# Mutating an antibody Fv against a BetR domain-containing protein

The target is a BetR domain-containing protein from Streptomyces: MSSLSGRLRASIAAVMFQTGQTQRDLALVLGVTQGQVSRRQTGTASWSLQDCEVLAAHWGIDPLDLLAGPTQATEALPAREQTS

The starting Fv, numbered sequentially along each chain: VH: EVKLVESGGDLVKPGGSLKLSCAASGFTFSDYFMSWVRQTPDKRLEWVATISKKTGSTYYPDSVKGRFTISRDNAKNTLYLQIDSLKSEDTAIYFCARRGGANAMGYWGQGTSVTVSS VL: DIVMTQSPATLSVTPGDRVSLSCRASQTIRDYLHWYQQKSHESPRLLIKFASTLVSGIPSRFSGSGSGSDFTLSINSVEPEDVGVYYCQNSLSYILTFGGGTKLEIK

All structures and outcomes here are computed predictions, not measurements.

## VH S52M and K54L

Would ordering VH S52M with K54L give us a better binder? No, a far worse one is predicted. In CDR-H2, VH Ser52 hydrogen-bonds to target Asp62, whereas methionine rests against target Ala57. VH Leu54 keeps its backbone bond to Asp62 and adds packing there and on target Leu64, but the pose shifts. The starting Fv remains our working design.

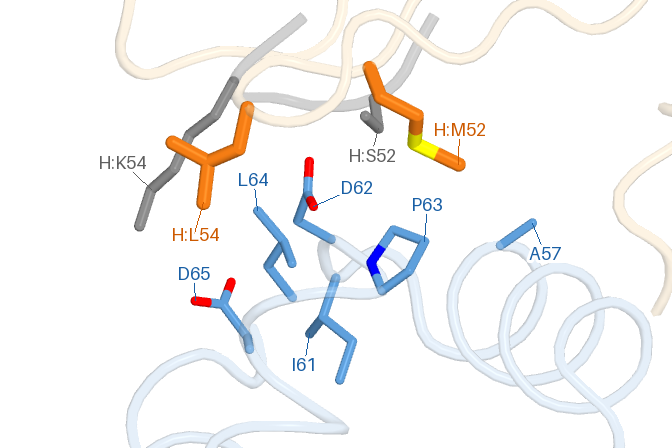
VH S52M and K54L near target Ala57, Asp62 and Leu64, with old side chains gray, new ones orange and target residues blue. Each close-up shows one of several predicted models, with close polar atoms joined by dashes; the discussion ignores those that don't recur across predictions.

## VH Y59I, R99S and G106Y

If we make VH Y59I, R99S and G106Y, does binding suffer? Yes, badly, in the model. VH Tyr59 and Arg99 bond to the backbone of target Glu53 and Ala57, respectively, and their replacements do not. Packing by VH Tyr106 on target Gln82 apparently cannot compensate.

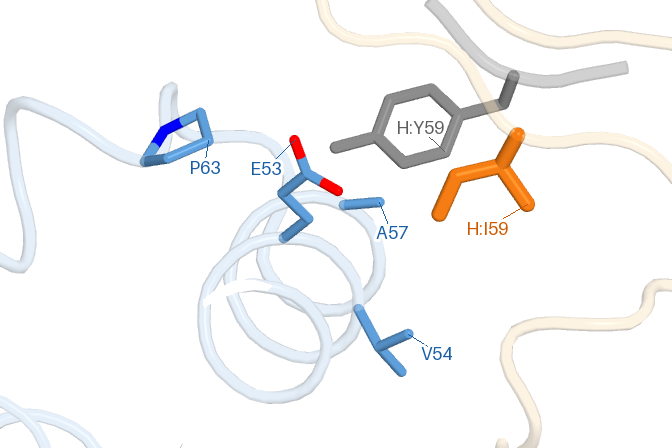
VH Y59I beside target Glu53, Val54 and Ala57.

## VH G106S

Weaker or stronger: the binder with VH G106S? Neither, by prediction. Glycine and serine both lack steady target contact at this CDR-H3 position, and the mutation is not kept.

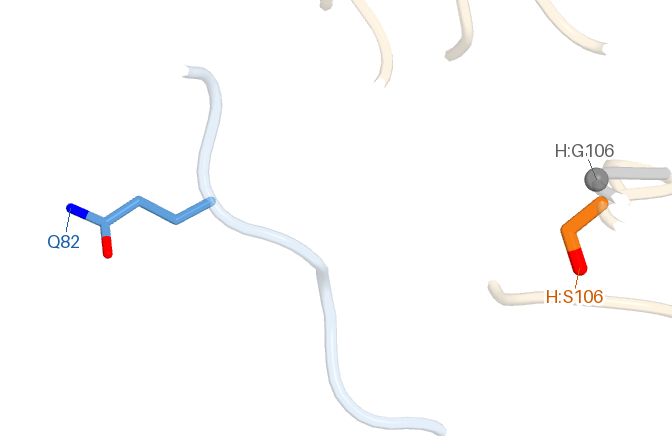
VH G106S near target Gln82.

## VH S52D and VL L92M

Would VH S52D with VL L92M be a step backward? Yes, predicted binding worsens sharply. VL Met92 preserves leucine's contacts and adds target Asp25. VH Asp52, however, replaces a hydrogen bond with a negative charge beside target Asp62, making repulsion the likelier cause.

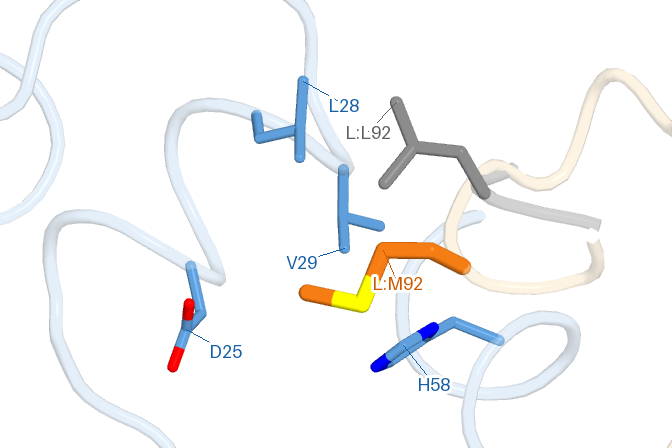
VL L92M among target Asp25, Leu28 and His58.

## VH S57R

How does VH S57R change affinity? It is expected to fall steeply. Serine's hydrogen bond to target Glu53 becomes a salt bridge, but VH Asn103 and VL Ser93 lose bonds to the target backbone. Accommodating the long arginine may disturb the wider fit.

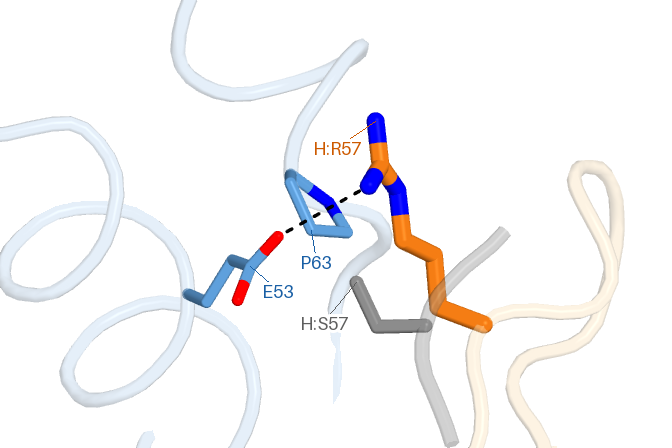
VH S57R beside target Glu53 and Pro63.

## VH T55S

Is VH T55S something we would regret ordering? No, it improves predicted binding. Threonine makes no steady contact, while serine bonds through its backbone to target Asp62 and lies against target Leu64. Losing a methyl group may let CDR-H2 settle closer. The mutation joins the working design.

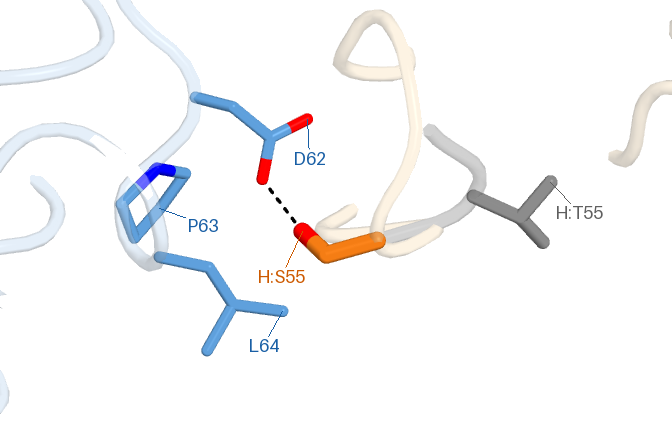
VH T55S beside target Asp62 and Leu64.

## VH K54H and Y59L

Would ordering VH K54H with Y59L improve on the working design? No, the prediction is far worse. The mutations remove a lysine that now pairs with target Asp65 and a tyrosine bonded to target Glu53. The complex cannot be modelled reliably, so the new contacts are unknown.

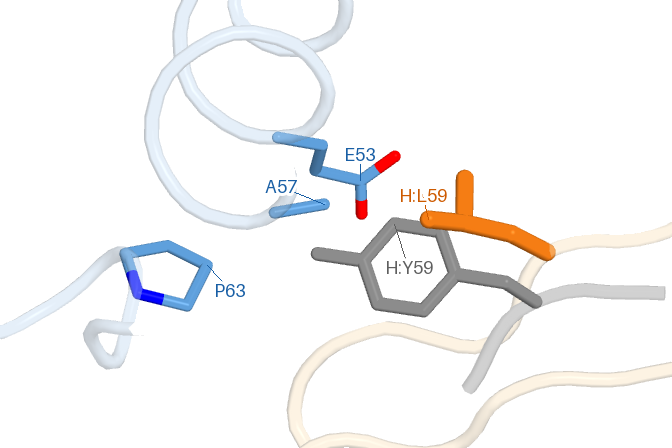
VH Y59L near target Glu53 and Ala57.

## VH S52R and A102P

If we make VH S52R and A102P, does binding suffer? Yes, severely, by prediction. VH Ser52 bonds to target Asp62, whereas VH Ala102 only grazes target Arg80. Arginine might crowd CDR-H2 and proline might distort CDR-H3, but this trial yields no trustworthy pose to check.

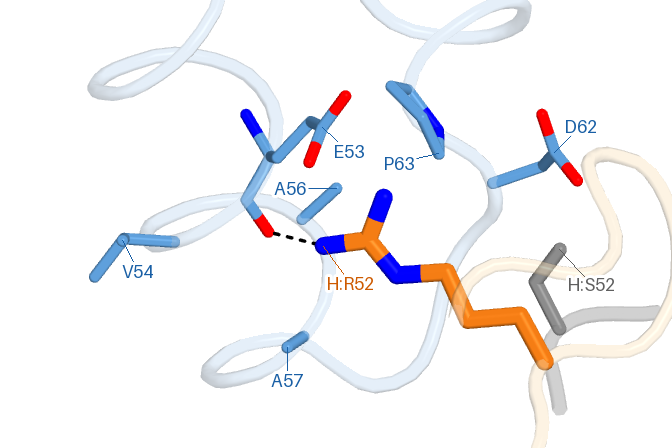
VH S52R near target Ala57, Asp62 and Pro63.

## VH S57M and VL S93N

Weaker or stronger with VH S57M and VL S93N? Weaker, as modelled. VH Met57 adds packing on target Glu53, but VL Asn93 loses serine's bond to the backbone of target Val29. Either mutation could be responsible.

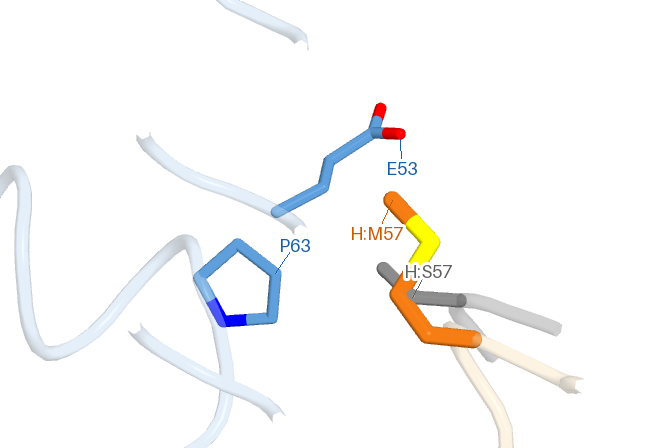
VH S57M beside target Glu53 and Pro63.

## VH N103Y, VL T28E and VL Y32L

Would VH N103Y with VL T28E and Y32L set us back? No, the prediction is more like standing still. VH Tyr103 gains a bond to the backbone of target Ala57, VL Leu32 loses tyrosine's bond to target Gln21, and VL Glu28 still meets target Leu28. Gains and losses may cancel, and the working design stays unchanged.

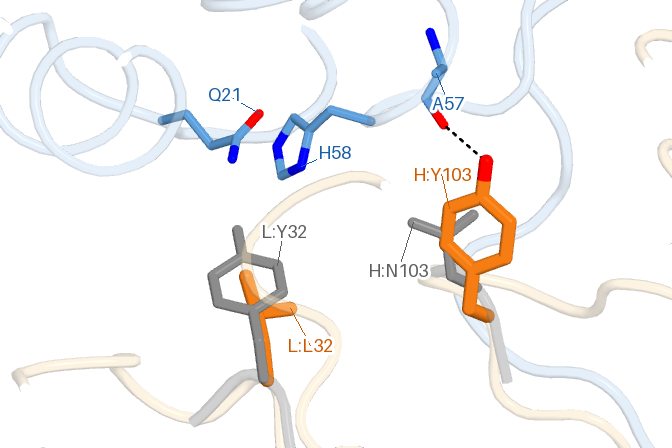
VH N103Y and VL Y32L around target Gln21, Ala57 and His58.

## VH S55T and S57E

How do VH S55T and S57E change affinity? They probably lower it, the model says. The restored VH Thr55 contacts target Asp62 and Leu64 this time, but VH Glu57 brings a like charge near target Glu53. Repulsion is plausible, though undoing the earlier improvement may also matter.

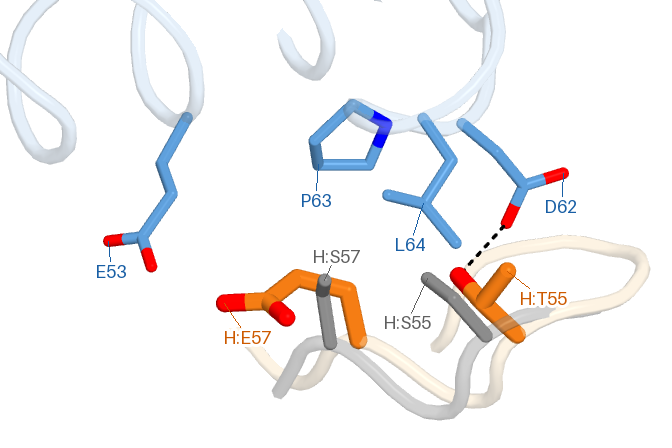
VH S55T and S57E near target Glu53, Asp62 and Leu64.

## VH S57I and A104I

Would we regret ordering VH S57I with A104I? No, computed binding improves. Where serine rests on target Pro63, VH Ile57 also covers target Glu53, perhaps because its compact, uncharged side chain fits against both. VH Ile104, like alanine, has no steady contact, although VH Tyr107 gains bonds to the backbone of target Thr83 and Ser84. Both mutations are kept, with the credit unresolved.

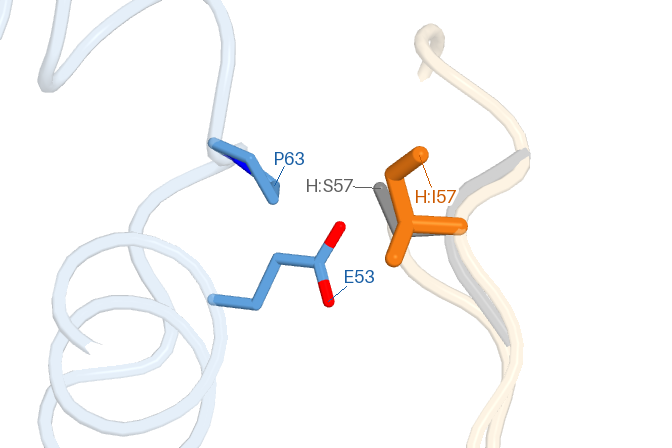
VH S57I beside target Glu53 and Pro63.

## VH G101S

Would ordering VH G101S give us a better binder? No, a worse one is predicted. Both residues only brush target Pro78 and Ala79, and serine also skims target Arg80, so the contacts do not explain the loss.

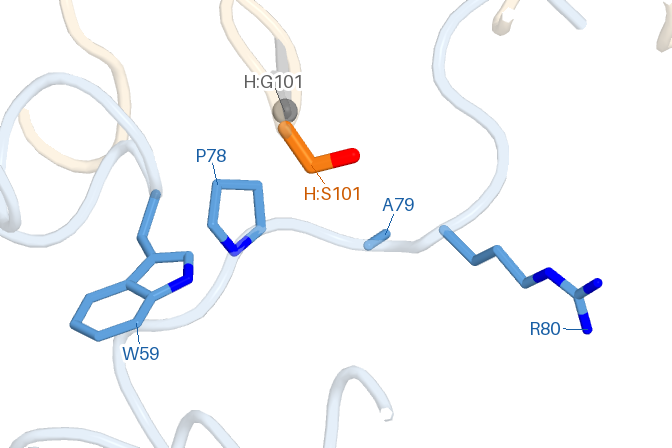
VH G101S near target Pro78, Ala79 and Arg80.

## VH K54S

If we make VH K54S, does binding suffer? Yes, according to the model. The backbone bond to target Asp62 survives, leaving no clear explanation in the contacts. Lysine's charge may suit this acidic patch.

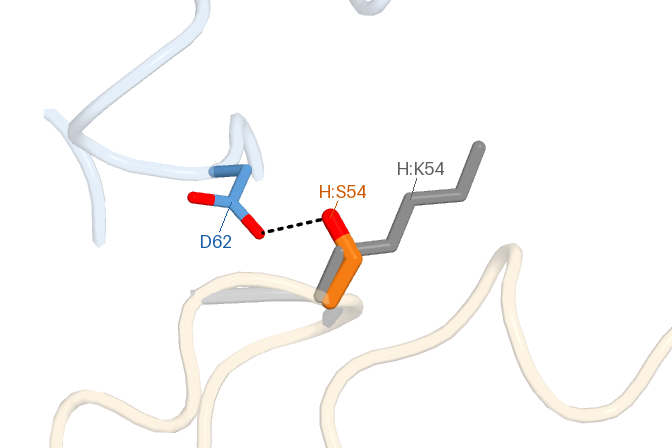
VH K54S beside target Asp62.

## VL L92F

Weaker or stronger with VL L92F? Weaker is the prediction. In CDR-L3, phenylalanine extends leucine's packing from target Leu28 to Asp25 and Val29, but VH Arg99 and Tyr107 lose their bonds to the target. The larger ring may nudge CDR-H3 out of place.

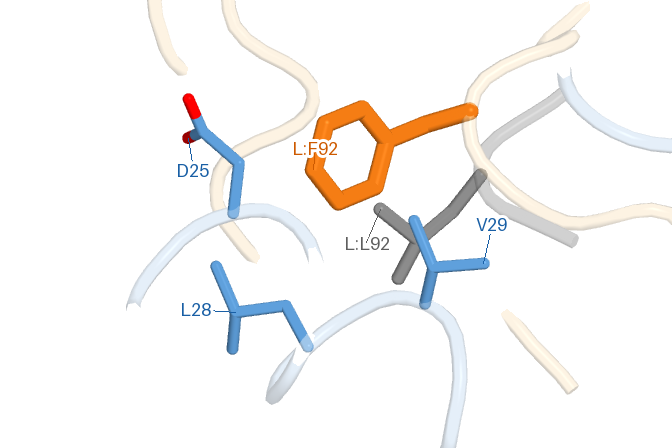
VL L92F against target Asp25, Leu28 and Val29.

## VH F33W

Would VH F33W be a step backward? Yes, modelled binding worsens. In CDR-H1, tryptophan reaches target Ala56 and Pro63 but leaves Asp62, while VH Lys53 loses its bonds to target Gly60, Asp62 and Ala76. The extra bulk probably displaces this neighbor.

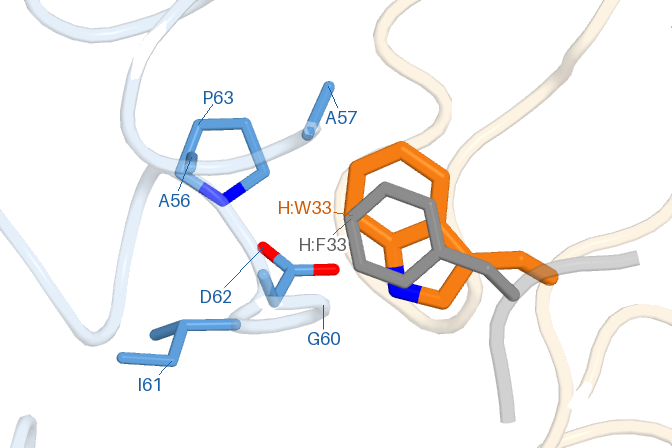
VH F33W among target Ala57, Gly60, Ile61 and Asp62.

## VH K54S, VH A102Y and VL R30L

How do VH K54S, VH A102Y and VL R30L change affinity? They are predicted to raise it, and all are kept. Where alanine hardly reaches target His58, VH Tyr102 forms a backbone-to-backbone bond with it and nestles against target His58, Trp59 and Arg80, good partners for an aromatic ring. VL Leu30 trades a salt bridge with target Asp25 for packing, and VH Ser54 retains the backbone bond to target Asp62. Since K54S alone is unfavorable, the gain likely comes from one or both of its companions.

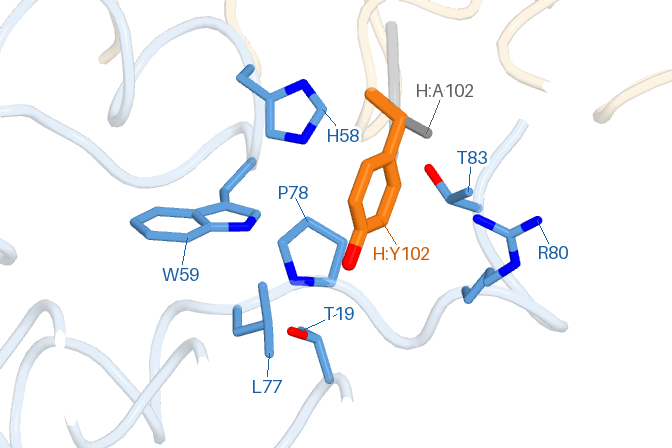
VH A102Y among target His58, Trp59 and Arg80.

## What this target wants

The best design carries VH K54S, T55S, S57I, A102Y and A104I with VL R30L, and is predicted to bind far better than the start: VH: EVKLVESGGDLVKPGGSLKLSCAASGFTFSDYFMSWVRQTPDKRLEWVATISKSSGITYYPDSVKGRFTISRDNAKNTLYLQIDSLKSEDTAIYFCARRGGYNIMGYWGQGTSVTVSS VL: DIVMTQSPATLSVTPGDRVSLSCRASQTILDYLHWYQQKSHESPRLLIKFASTLVSGIPSRFSGSGSGSDFTLSINSVEPEDVGVYYCQNSLSYILTFGGGTKLEIK

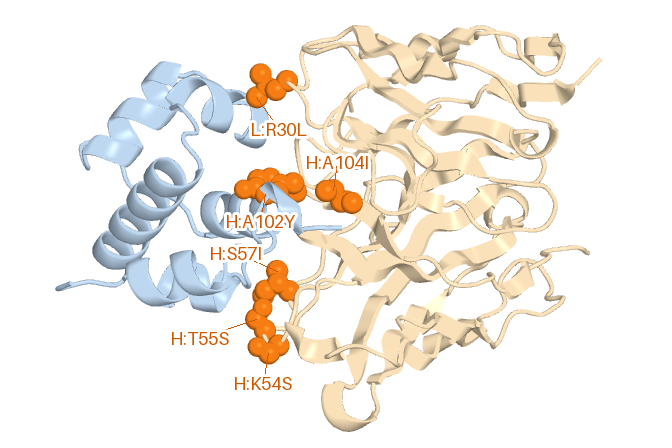
The whole final complex, with the target pale blue, the binder pale orange and mutated side chains as orange spheres.

The predictions favor a CDR-H2 that surrounds target Asp62 with hydrogen bonds, with small serines at VH 52 and 55. Beside them, VH Phe33, Ile57 and Tyr59 cover the target surface around Glu53, Ala57 and Pro63. In CDR-H3, they favor glycine at VH 101, along with Tyr102 against target His58 and Trp59 and Ile104, which now reaches target Thr83 and Ser84. VL Leu30 and Leu92 supply aliphatic packing on target Leu28, while VL Tyr32 and Ser93 bond to target Gln21 and Val29. Of the retained mutations, only VH T55S shows a predicted benefit on its own.

The predictions argue against larger rings at VH 33 and VL 92, arginine at VH 57 and, from combined trials, replacing VH Ser52 or Tyr59 or placing acids beside target Glu53 or Asp62. An added contact can cost hydrogen bonds elsewhere, so judge each mutation across the whole interface.